# Substitutions in a nanobody designed against peptidoglycan-associated lipoprotein

The target was peptidoglycan-associated lipoprotein from Rhodospirillaceae.

Target sequence: MRSALLVVLCLLASACTPEAGDELIHREPPVQPQRGQATEEYNHGPGDRVFFATDQSDLSEEARRTLERQARFLAFYPSIKVQIEGHADERGTREYNLALGQRRAEAVQTYLIALGVGAGRLSLVSYGKERPAALGSGDAIWRQNRRAVSLFILDASVPKNILPGYPR

Starting nanobody (VHH), numbered sequentially along the chain: QVQLQESGGGLVEAGGSLRLSCLGSGLTSIIFAMGWFRQAPGKEREFVASIELGSGSTNYADSVKGRFTISRDNAKNTVYLQMSSLKPEDTAVYYCAGLTPGFEFVWGQGTQVTVSS

Predicted starting complex, target first:
């Protein structure tokens, strides 16, 4: 009796579905894990943003935990600088929200400095309500816009795959 | 759990050399970067050097660039700090640290380095 040969023929036709609207992206994958590496969490970084209550610039417990992770990441990669963007939701004047965004960015800066991040590594900008993360109105939208965003600025000495998906 | 144990500390004359080792044990597969921090008496703990365990990419504090070299041996779960041209200012307790996927530190117990003038 001849044994049936189990040959799994992979049809290449499944690779013919183009991704609509996507730019040609030349991403390097994360470094494949060797012993002692967990690349999936590494691919998402320590978290890049914190959120605020209406008209507030104080840091919640969740916000402080995120910034503590950022500070630990920054401690291992001392050449990374951070631009801290302050944002607000649509309500109120442009001037009011610009000032509120500034106070939110300052709260993040102050906390990162207290965690040991050198002040020279941090820069601030407020966009007020001019750069919403979510468009529209209503509480669900506004809570996404009341935020401070840490933009990690890599230099040529930092491996490009440290923050996969981070804009180049 | 992950545990880190430093070794190789001691007394050395200024201008001398010393090699620190950090041995990882337990669930070390979750550590993606390791490094060295130091704390001198009355000072805050400061960064010295780090290495990404996958890529081998390294970082150094400005105060140690050109004098210290961090390296790894992934097969032995060990990271080394080769210290050369030691100065009295390098006197500190040296701590090994591992960075987990949650961006939490795992710390060693520390090893004393004393540089005599």
């Amino acid at each position: 009796m001849r044994s049936a040969l189990l040959v799994v023929l992979c049809l290449l036709a499944s690779a013919c579905t183009p991704e609509a609207g996507d730019e040609l992206i030349h991403r390097e994958p994360p470094v494949q894990p060797q012993r002692g590496q967990a690349t999936e969490e590494y691919n998402h970084g320590p978290g890049d943003r914190v959120f605020f209550a209406t008209d507030q610039s104080d840091l919640s417990e969740e916000a402080r935990r995120t910034l503590e992770r950022q500070a630990r990441f920054l401690a291992f990669y001392p050449s990374i600088k951070v631009q801290i963007e302050g944002h607000a939701d649509e309500r109120g004047t442009r001037e009011y929200n610009l000032a509120l965004g500034q106070r939110r960015a300052e709260a993040v800066q102050t906390y990162l400095i207290a965690l040991g991040v050198g002040a020279g590594r941090l820069s601030l900008v407020s966009y007020g309500k001019e750069r919403p993360a979510a468009l529209g109105s209503g509480d669900a939208i506004w809570r996404q816009n009341r935020r401070a965003v840490s933009l990690f600025i890599l230099d040529a000495s930092v491996p490009k795959n440290i923050l996969p998906g981070y804009p180049r | 759990q992950v545990q880190l144990q430093e070794s190789g500390g001691g007394l050395v004359e200024a201008g001398g050399s010393l090699r620190l080792s950090c041995l990882g044990s337990g669930l070390t597969s979750i550590i993606f970067a390791m490094g060295w921090f130091r704390q001198a008496p009355g000072k805050e703990r400061e960064f010295v050097a780090s290495i990404e365990l996958g890529s081998g990419s390294t970082n150094y504090a400005d105060s140690v660039k050109g004098r210290f070299t961090i390296s790894r041996d992934n097969a032995k779960n060990t990271v080394y700090l080769q210290m050369s041209s030691l100065k009295p200012e390098d006197t500190a307790v040296y701590y090994c640290a591992g960075l987990t996927p949650g961006f939490e530190f795992v710390w060693g117990q520390g090893t004393q380095v004393t540089v005599s003038s």

All structures were computed, and every binding outcome was a prediction drawn from the modelled interface rather than a measurement.

## I30->S and F105->D

In the starting binder, I30 in CDR1 made no consistent target contact, while F105 in CDR3 lay against target R72 and F76. With I30->S and F105->D, predicted engagement with the target was greatly enhanced, and this variant became the parent, the running best on which further substitutions were made.

D105 stayed against R72 and formed a salt bridge with it, while S30 remained unengaged. The pose shifted, and binder A33 lost its packing against target F76. Charge pairing was the likeliest benefit, although neither substitution was tested alone.

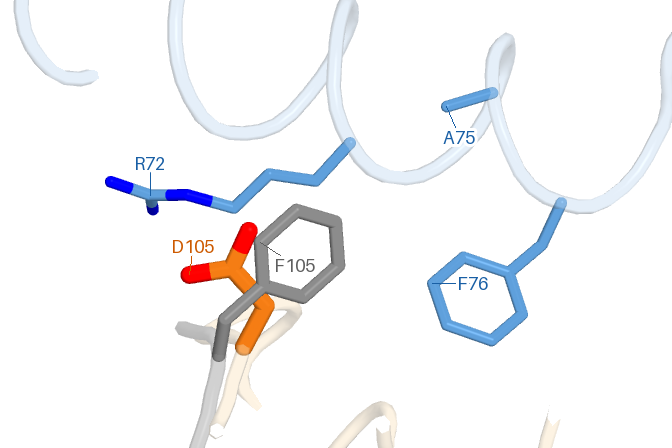
F105->D beside target R72, A75 and F76, with the old side chain gray, the new one orange and target residues blue. Throughout, dashed lines are the polar contacts of just the one model drawn; only those that persist from model to model count as bonds in the text.

## A33->E, F103->Y and E104->Q

Binder A33 grazed target F76 and Y77, and E104 formed a salt bridge with target R72. Binder F103 rested against target G45, P46, R69 and F73, its backbone hydrogen-bonded to R72. Following A33->E, F103->Y and E104->Q, the binder was predicted to bind far more weakly than the parent.

No reliable pose emerged. Neutralizing E104 presumably cost its salt bridge, but the charge at 33 or the hydroxyl at 103 may also have interfered.

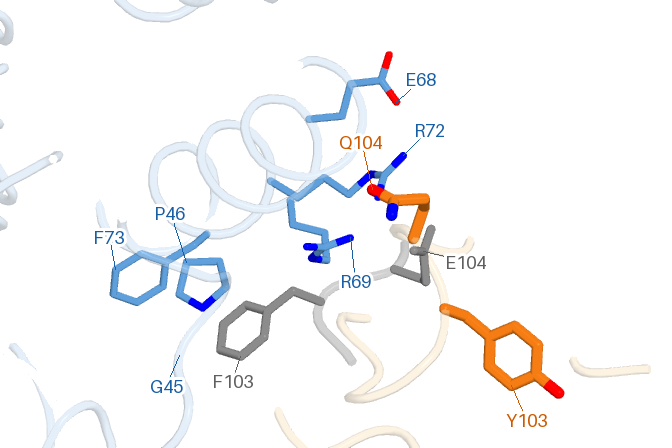
F103->Y and E104->Q overlaid on the parent's pose, with target G45, P46, R69, R72 and F73.

## L99->Y

L99 in the binder's CDR3 sat against target F76. The L99->Y variant's predicted affinity decreased sharply, and the parent was kept.

The variant could not be placed with confidence. A rigid, hydroxyl-bearing ring probably fitted poorly into the hydrophobic space that leucine had occupied.

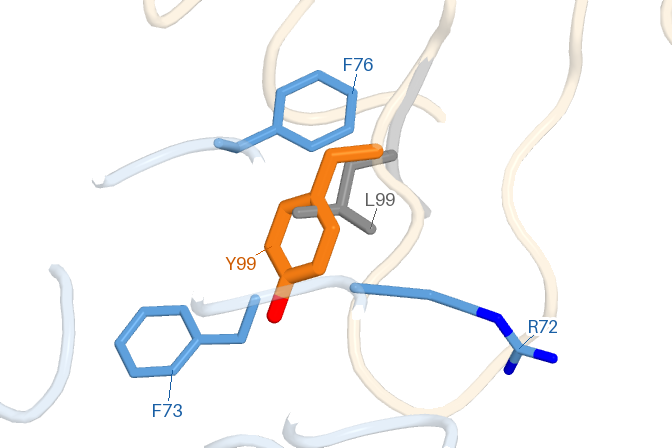
L99->Y overlaid on the parent's pose, with target R72, F73 and F76.

## P101->Y

P101 in the binder's CDR3 made only glancing contact with target Y42. Modelled binding after P101->Y improved, and the variant became the parent.

Y101 merely brushed target Y42 and N43, so the contacts did not explain the gain. Removing proline's backbone constraint may have helped the loop settle.

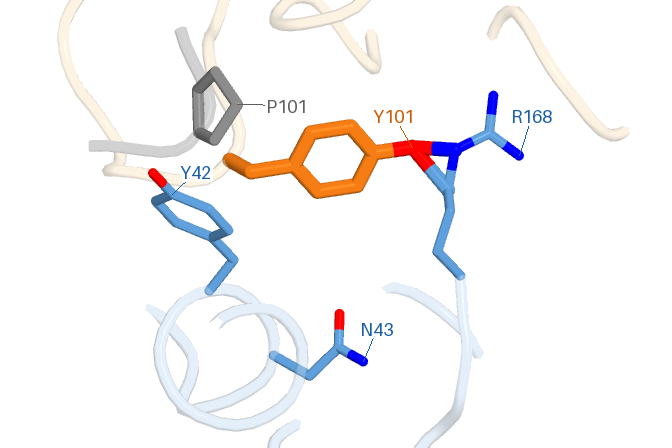
P101->Y with target Y42, N43 and R168.

## S55->I and G98->F

Binder S55 in CDR2 had no regular target partner, and G98 in CDR3 just reached target F76. Once S55->I and G98->F were introduced, the nanobody became a much weaker binder in the prediction.

Its position on the target was uncertain. A phenyl ring in place of glycine could have crowded the base of CDR3, though an effect of I55 could not be excluded.

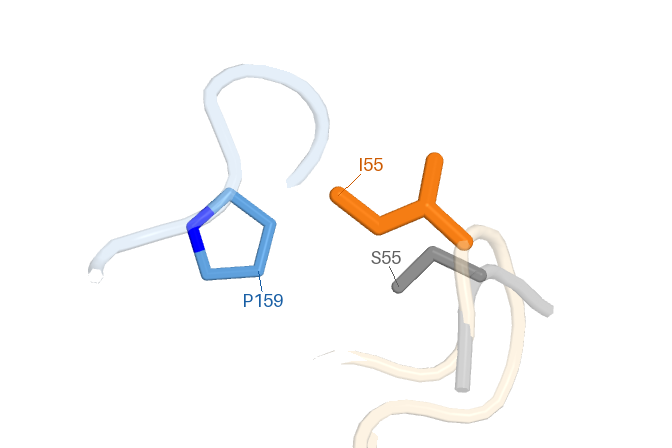
S55->I overlaid on the parent's pose, with target P159.

## A97->L and D105->Y

Binder A97 lightly touched target F76, while D105 was paired with target R72. With A97->L and D105->Y, expected engagement was severely impaired.

The model gave no dependable arrangement. Tyrosine could not supply aspartate's charge, and leucine may have been too large beside F76; either could have accounted for the loss.

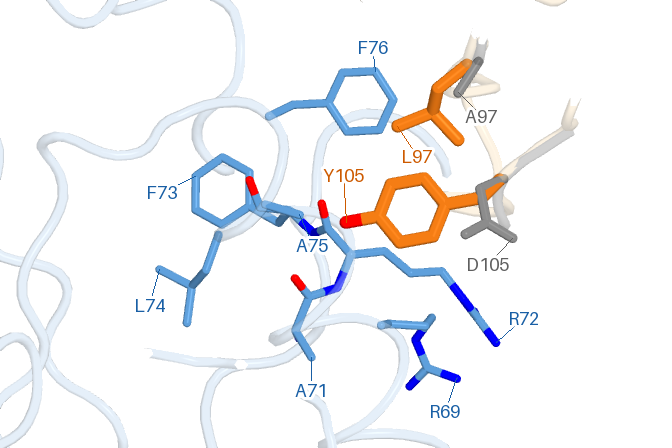
A97->L and D105->Y overlaid on the parent's pose, with target residues including R72, A75 and F76.

## G98->E and L99->H

In the parent, G98 skimmed target F76, and L99 lay against target R72 and F76. Following G98->E and L99->H, the binder was computed to bind much more weakly.

It adopted a different pose, in which E98 still only skimmed F76, while H99 contacted target F73, F76 and Y77 and hydrogen-bonded to Y77. The new bond apparently did not compensate for bringing polar side chains to an aromatic surface.

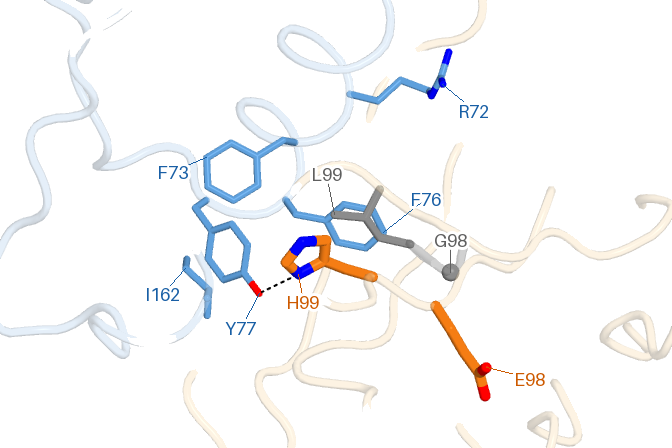
G98->E and L99->H with target R72, F73, F76, Y77 and I162.

## S50->I

S50 in the binder's CDR2 rested against target F76 and hydrogen-bonded to its backbone. The S50->I variant's predicted affinity fell steeply.

No trustworthy pose was obtained. Isoleucine removed the hydroxyl and added branched bulk, suggesting that this position needed a small hydrogen-bonding residue despite its aromatic neighbor.

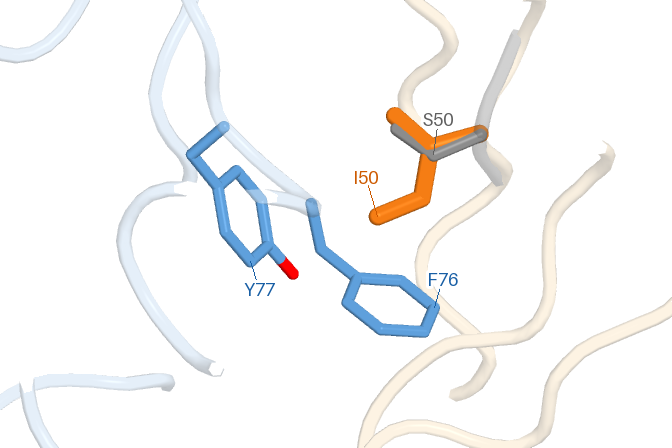
S50->I overlaid on the parent's pose, with target F76 and Y77.

## G35->K and Y101->S

Binder G35 made marginal contact with target F76, as did binder Y101 with target Y42 and N43. Computed binding after G35->K and Y101->S deteriorated greatly.

The complex was too uncertain for contacts to be assigned. A long, charged lysine next to F76 seemed the likelier cause, but the two substitutions were not separated.

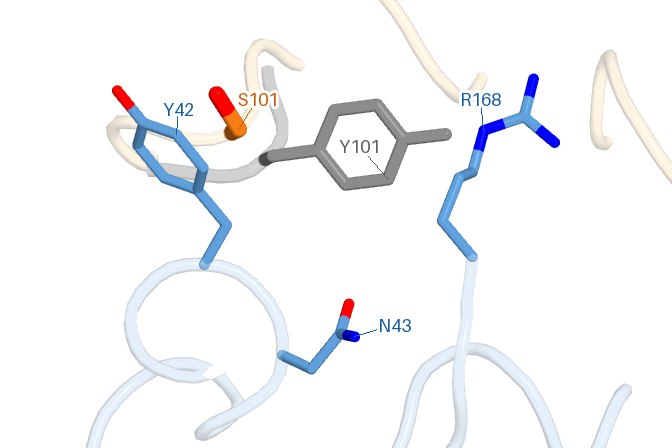
Y101->S overlaid on the parent's pose, with target Y42, N43 and R168.

## G54->W, S57->A and G98->V

In the binder, G54 had no persistent target contact, S57 leaned on target P159, and G98 grazed target F76. Once G54->W, S57->A and G98->V were introduced, the nanobody was predicted to be a far weaker binder.

Its placement was unresolved. Every replacement of G98 had accompanied a large loss, consistent with a need for glycine's size or flexibility, although each came with other substitutions.

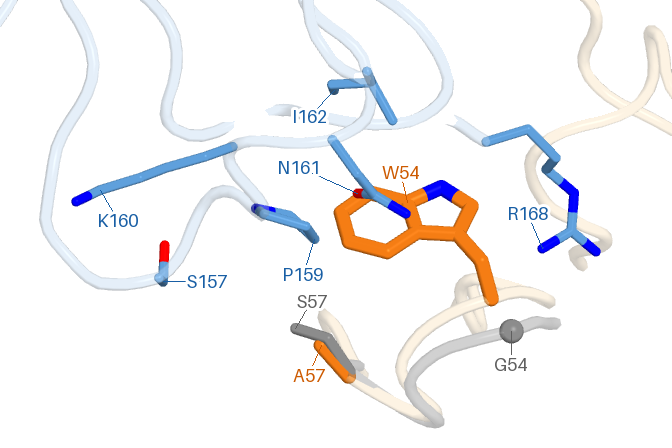
G54->W and S57->A overlaid on the parent's pose, with target residues including S157, P159 and N161.

## Y101->R

Binder Y101 brushed target Y42 and N43. With Y101->R, predicted engagement was roughly preserved, and the parent retained tyrosine.

R101 found no consistent target partner. The tyrosine ring therefore appeared dispensable, supporting the idea that the earlier gain at this position came from removing proline.

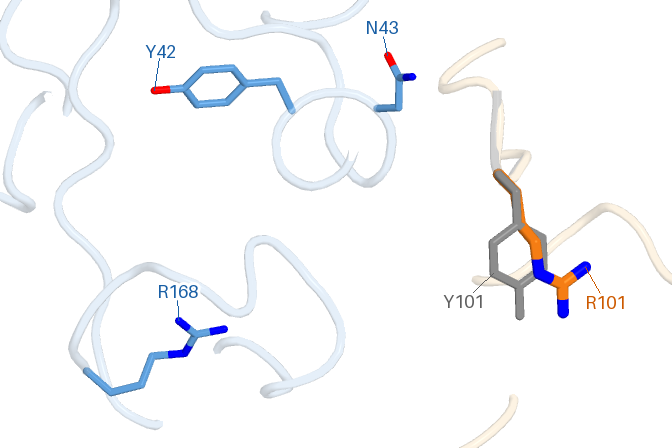
Y101->R with target Y42, N43 and R168.

## I31->L, A33->V and E52->G

Binder I31 had no lasting target contact, A33 just reached target F76 and Y77, and E52 hydrogen-bonded to target N161. Following I31->L, A33->V and E52->G, the binder was predicted to bind more strongly, and all three were carried forward.

V33 packed against both aromatic residues, whereas L31 and G52 were unengaged. Binder S57 gained contact with target S157, binder N59 hydrogen-bonded to the same serine, and binder A97 closed against F76. Valine plausibly filled a hydrophobic gap, and glycine may have let CDR2 resettle, but their contributions were not isolated.

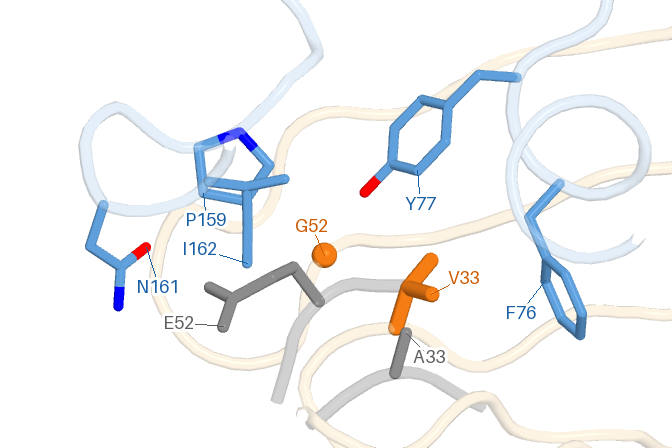
A33->V and E52->G with target F76, Y77, P159, N161 and I162.

## G35->D and F103->S

In the new parent, G35 lightly touched target F76, and F103 nestled among target G45, P46, R69, F73 and I162. With G35->D and F103->S, the variant's computed affinity decreased drastically.

No convincing complex was modelled. Serine probably left the phenyl ring's site largely empty, while aspartate would have put a charge beside F76.

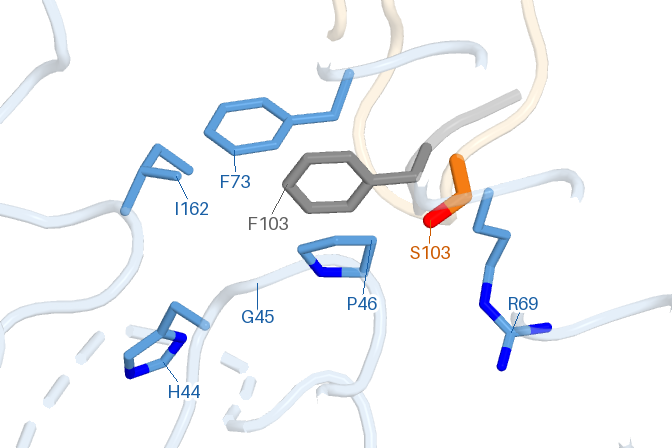
F103->S overlaid on the parent's pose, with target G45, P46, R69, F73 and I162.

## F32->L, G102->L and F103->M

Binder F32 lay against target Y77 and I162, G102 grazed target R69, and F103 occupied its site by target P46 and F73. Predicted binding after F32->L, G102->L and F103->M deteriorated.

M103 kept phenylalanine's partners, L32 exchanged Y77 for target P159, and L102 reached target N43. Binder Y101 gained a backbone-to-backbone hydrogen bond with target G45, but binder E104 and D105 both lost their salt bridges to target R72. Those losses may have outweighed the added contacts.

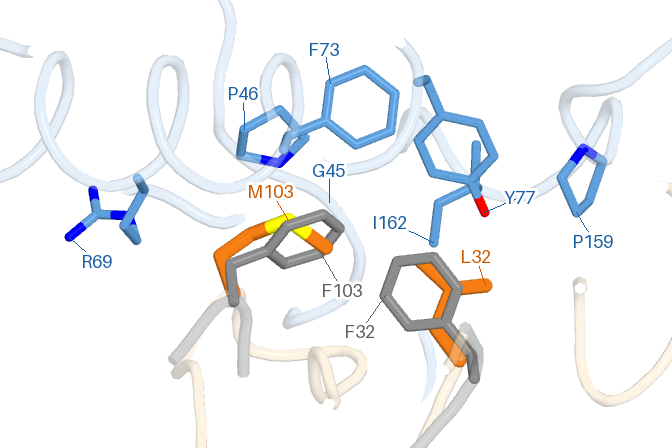
F32->L and F103->M with target G45, P46, R69, F73, Y77, P159 and I162.

## L99->Q and G102->S

Binder L99 was seated against target R72, F73 and F76, while G102 scarcely met target R69. Once L99->Q and G102->S were introduced, the modelled nanobody became a much weaker binder.

Its pose could not be established. As with tyrosine and histidine, a more polar residue at 99 seemed a poor substitute for leucine, though S102 might also have restricted the loop.

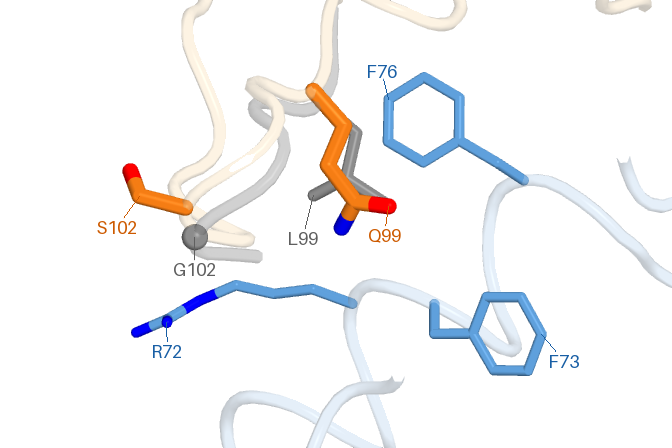
L99->Q and G102->S overlaid on the parent's pose, with target R72, F73 and F76.

## G35->Y

G35, at the end of the binder's CDR1, made slight contact with target F76. With G35->Y, predicted engagement was greatly impaired.

The binder took a different pose, with Y35 against target L163. Glycine probably left room for F76 that a large side chain took away, which would also fit the variants carrying lysine or aspartate here.

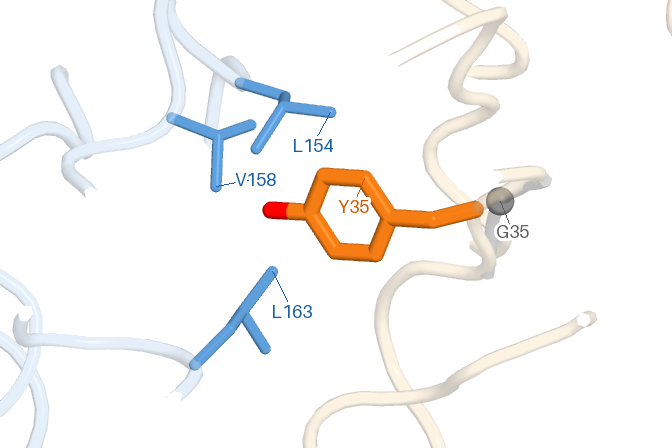
G35->Y with target L154, V158 and L163, the parent overlaid on the variant's pose.

## F103->M and D105->Y

Binder F103 contacted target G45, P46, R69, F73 and I162, and binder D105 held its salt bridge to target R72. Following F103->M and D105->Y, the binder was expected to bind far more weakly.

No reliable geometry was found. Because methionine had preserved the contacts at 103 in another variant, and D105->Y had already accompanied a large loss, removal of the acid was the more probable cause.

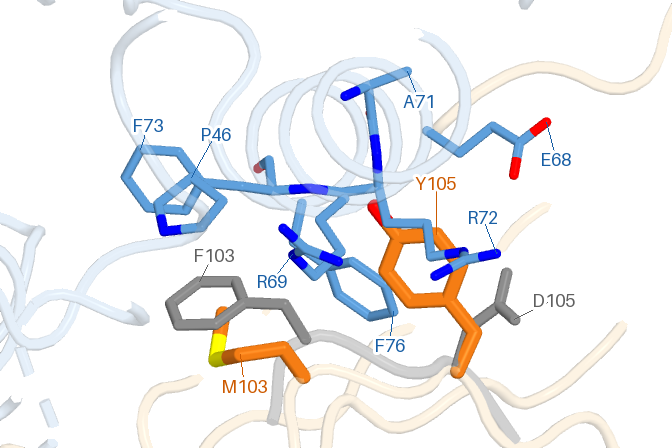
F103->M and D105->Y overlaid on the parent's pose, with target residues including P46, R69, R72, F73 and F76.

## T58->S and F103->H

Binder T58 in CDR2 had no stable target contact, while F103 spanned target G45, P46, R69, F73 and I162. The predicted affinity of the variant carrying T58->S and F103->H decreased.

S58 remained unengaged. H103 gained a hydrogen bond to the backbone of target H44 but lost I162. The pose shifted, with binder S57 and N59 losing their contacts to target S157, and N59 its packing against target P78. The smaller, polar ring may have seated the binder less well, although it was not tested alone.

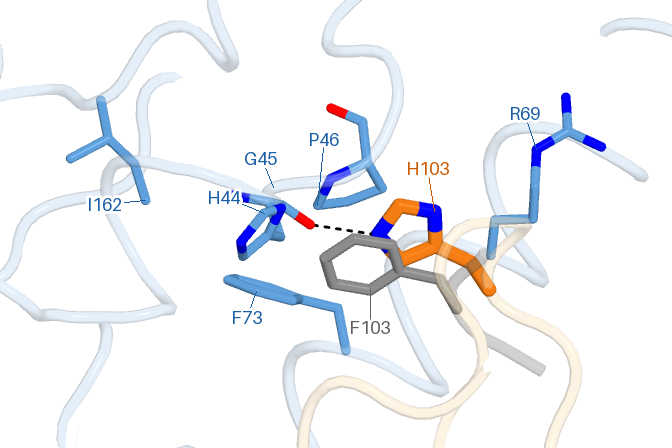
F103->H with target H44, G45, P46, R69, F73 and I162.

## The resulting design and what the predictions favored

The best design overall carried I30->S, I31->L, A33->V, E52->G, P101->Y and F105->D. It was predicted to bind far better than the starting nanobody, with a confidently modelled interface.

Final sequence: QVQLQESGGGLVEAGGSLRLSCLGSGLTSSLFVMGWFRQAPGKEREFVASIGLGSGSTNYADSVKGRFTISRDNAKNTVYLQMSSLKPEDTAVYYCAGLTYGFEDVWGQGTQVTVSS

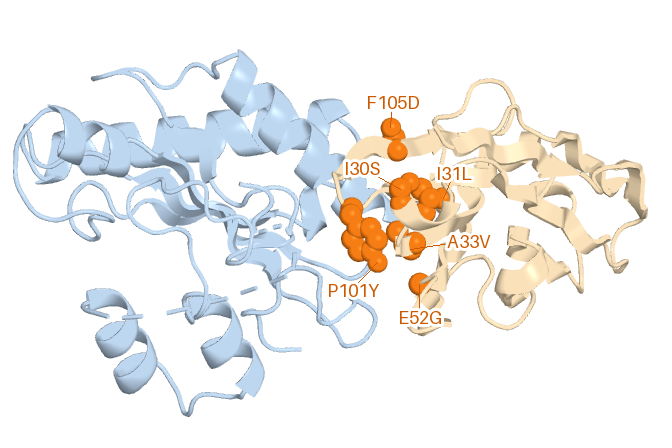
The final complex, with the target pale blue, the binder pale orange and side chains that differ from the start as orange spheres.

The predictions favored a close, mostly hydrophobic fit around target F76, supplied by binder V33, A97 and L99 and the framework residues F37 and F47. They also favored a small hydrogen-bonding serine at binder position 50, and glycine at 35 and probably 98. Bulky or charged replacements around this site consistently accompanied large predicted losses.

In CDR3, the preferred arrangement paired acidic E104 and D105 with target R72 and set a phenyl ring at 103 among target G45, P46, R69, F73 and I162. Position 101 accepted tyrosine or arginine in place of the less favorable proline. Binder F32 extended the interface to target Y77 and I162, and binder S57 and N59 to target S157. The changes to avoid were those that crowded F76, removed the acids facing R72, or put polar side chains at 99 or 103, even where a new hydrogen bond appeared.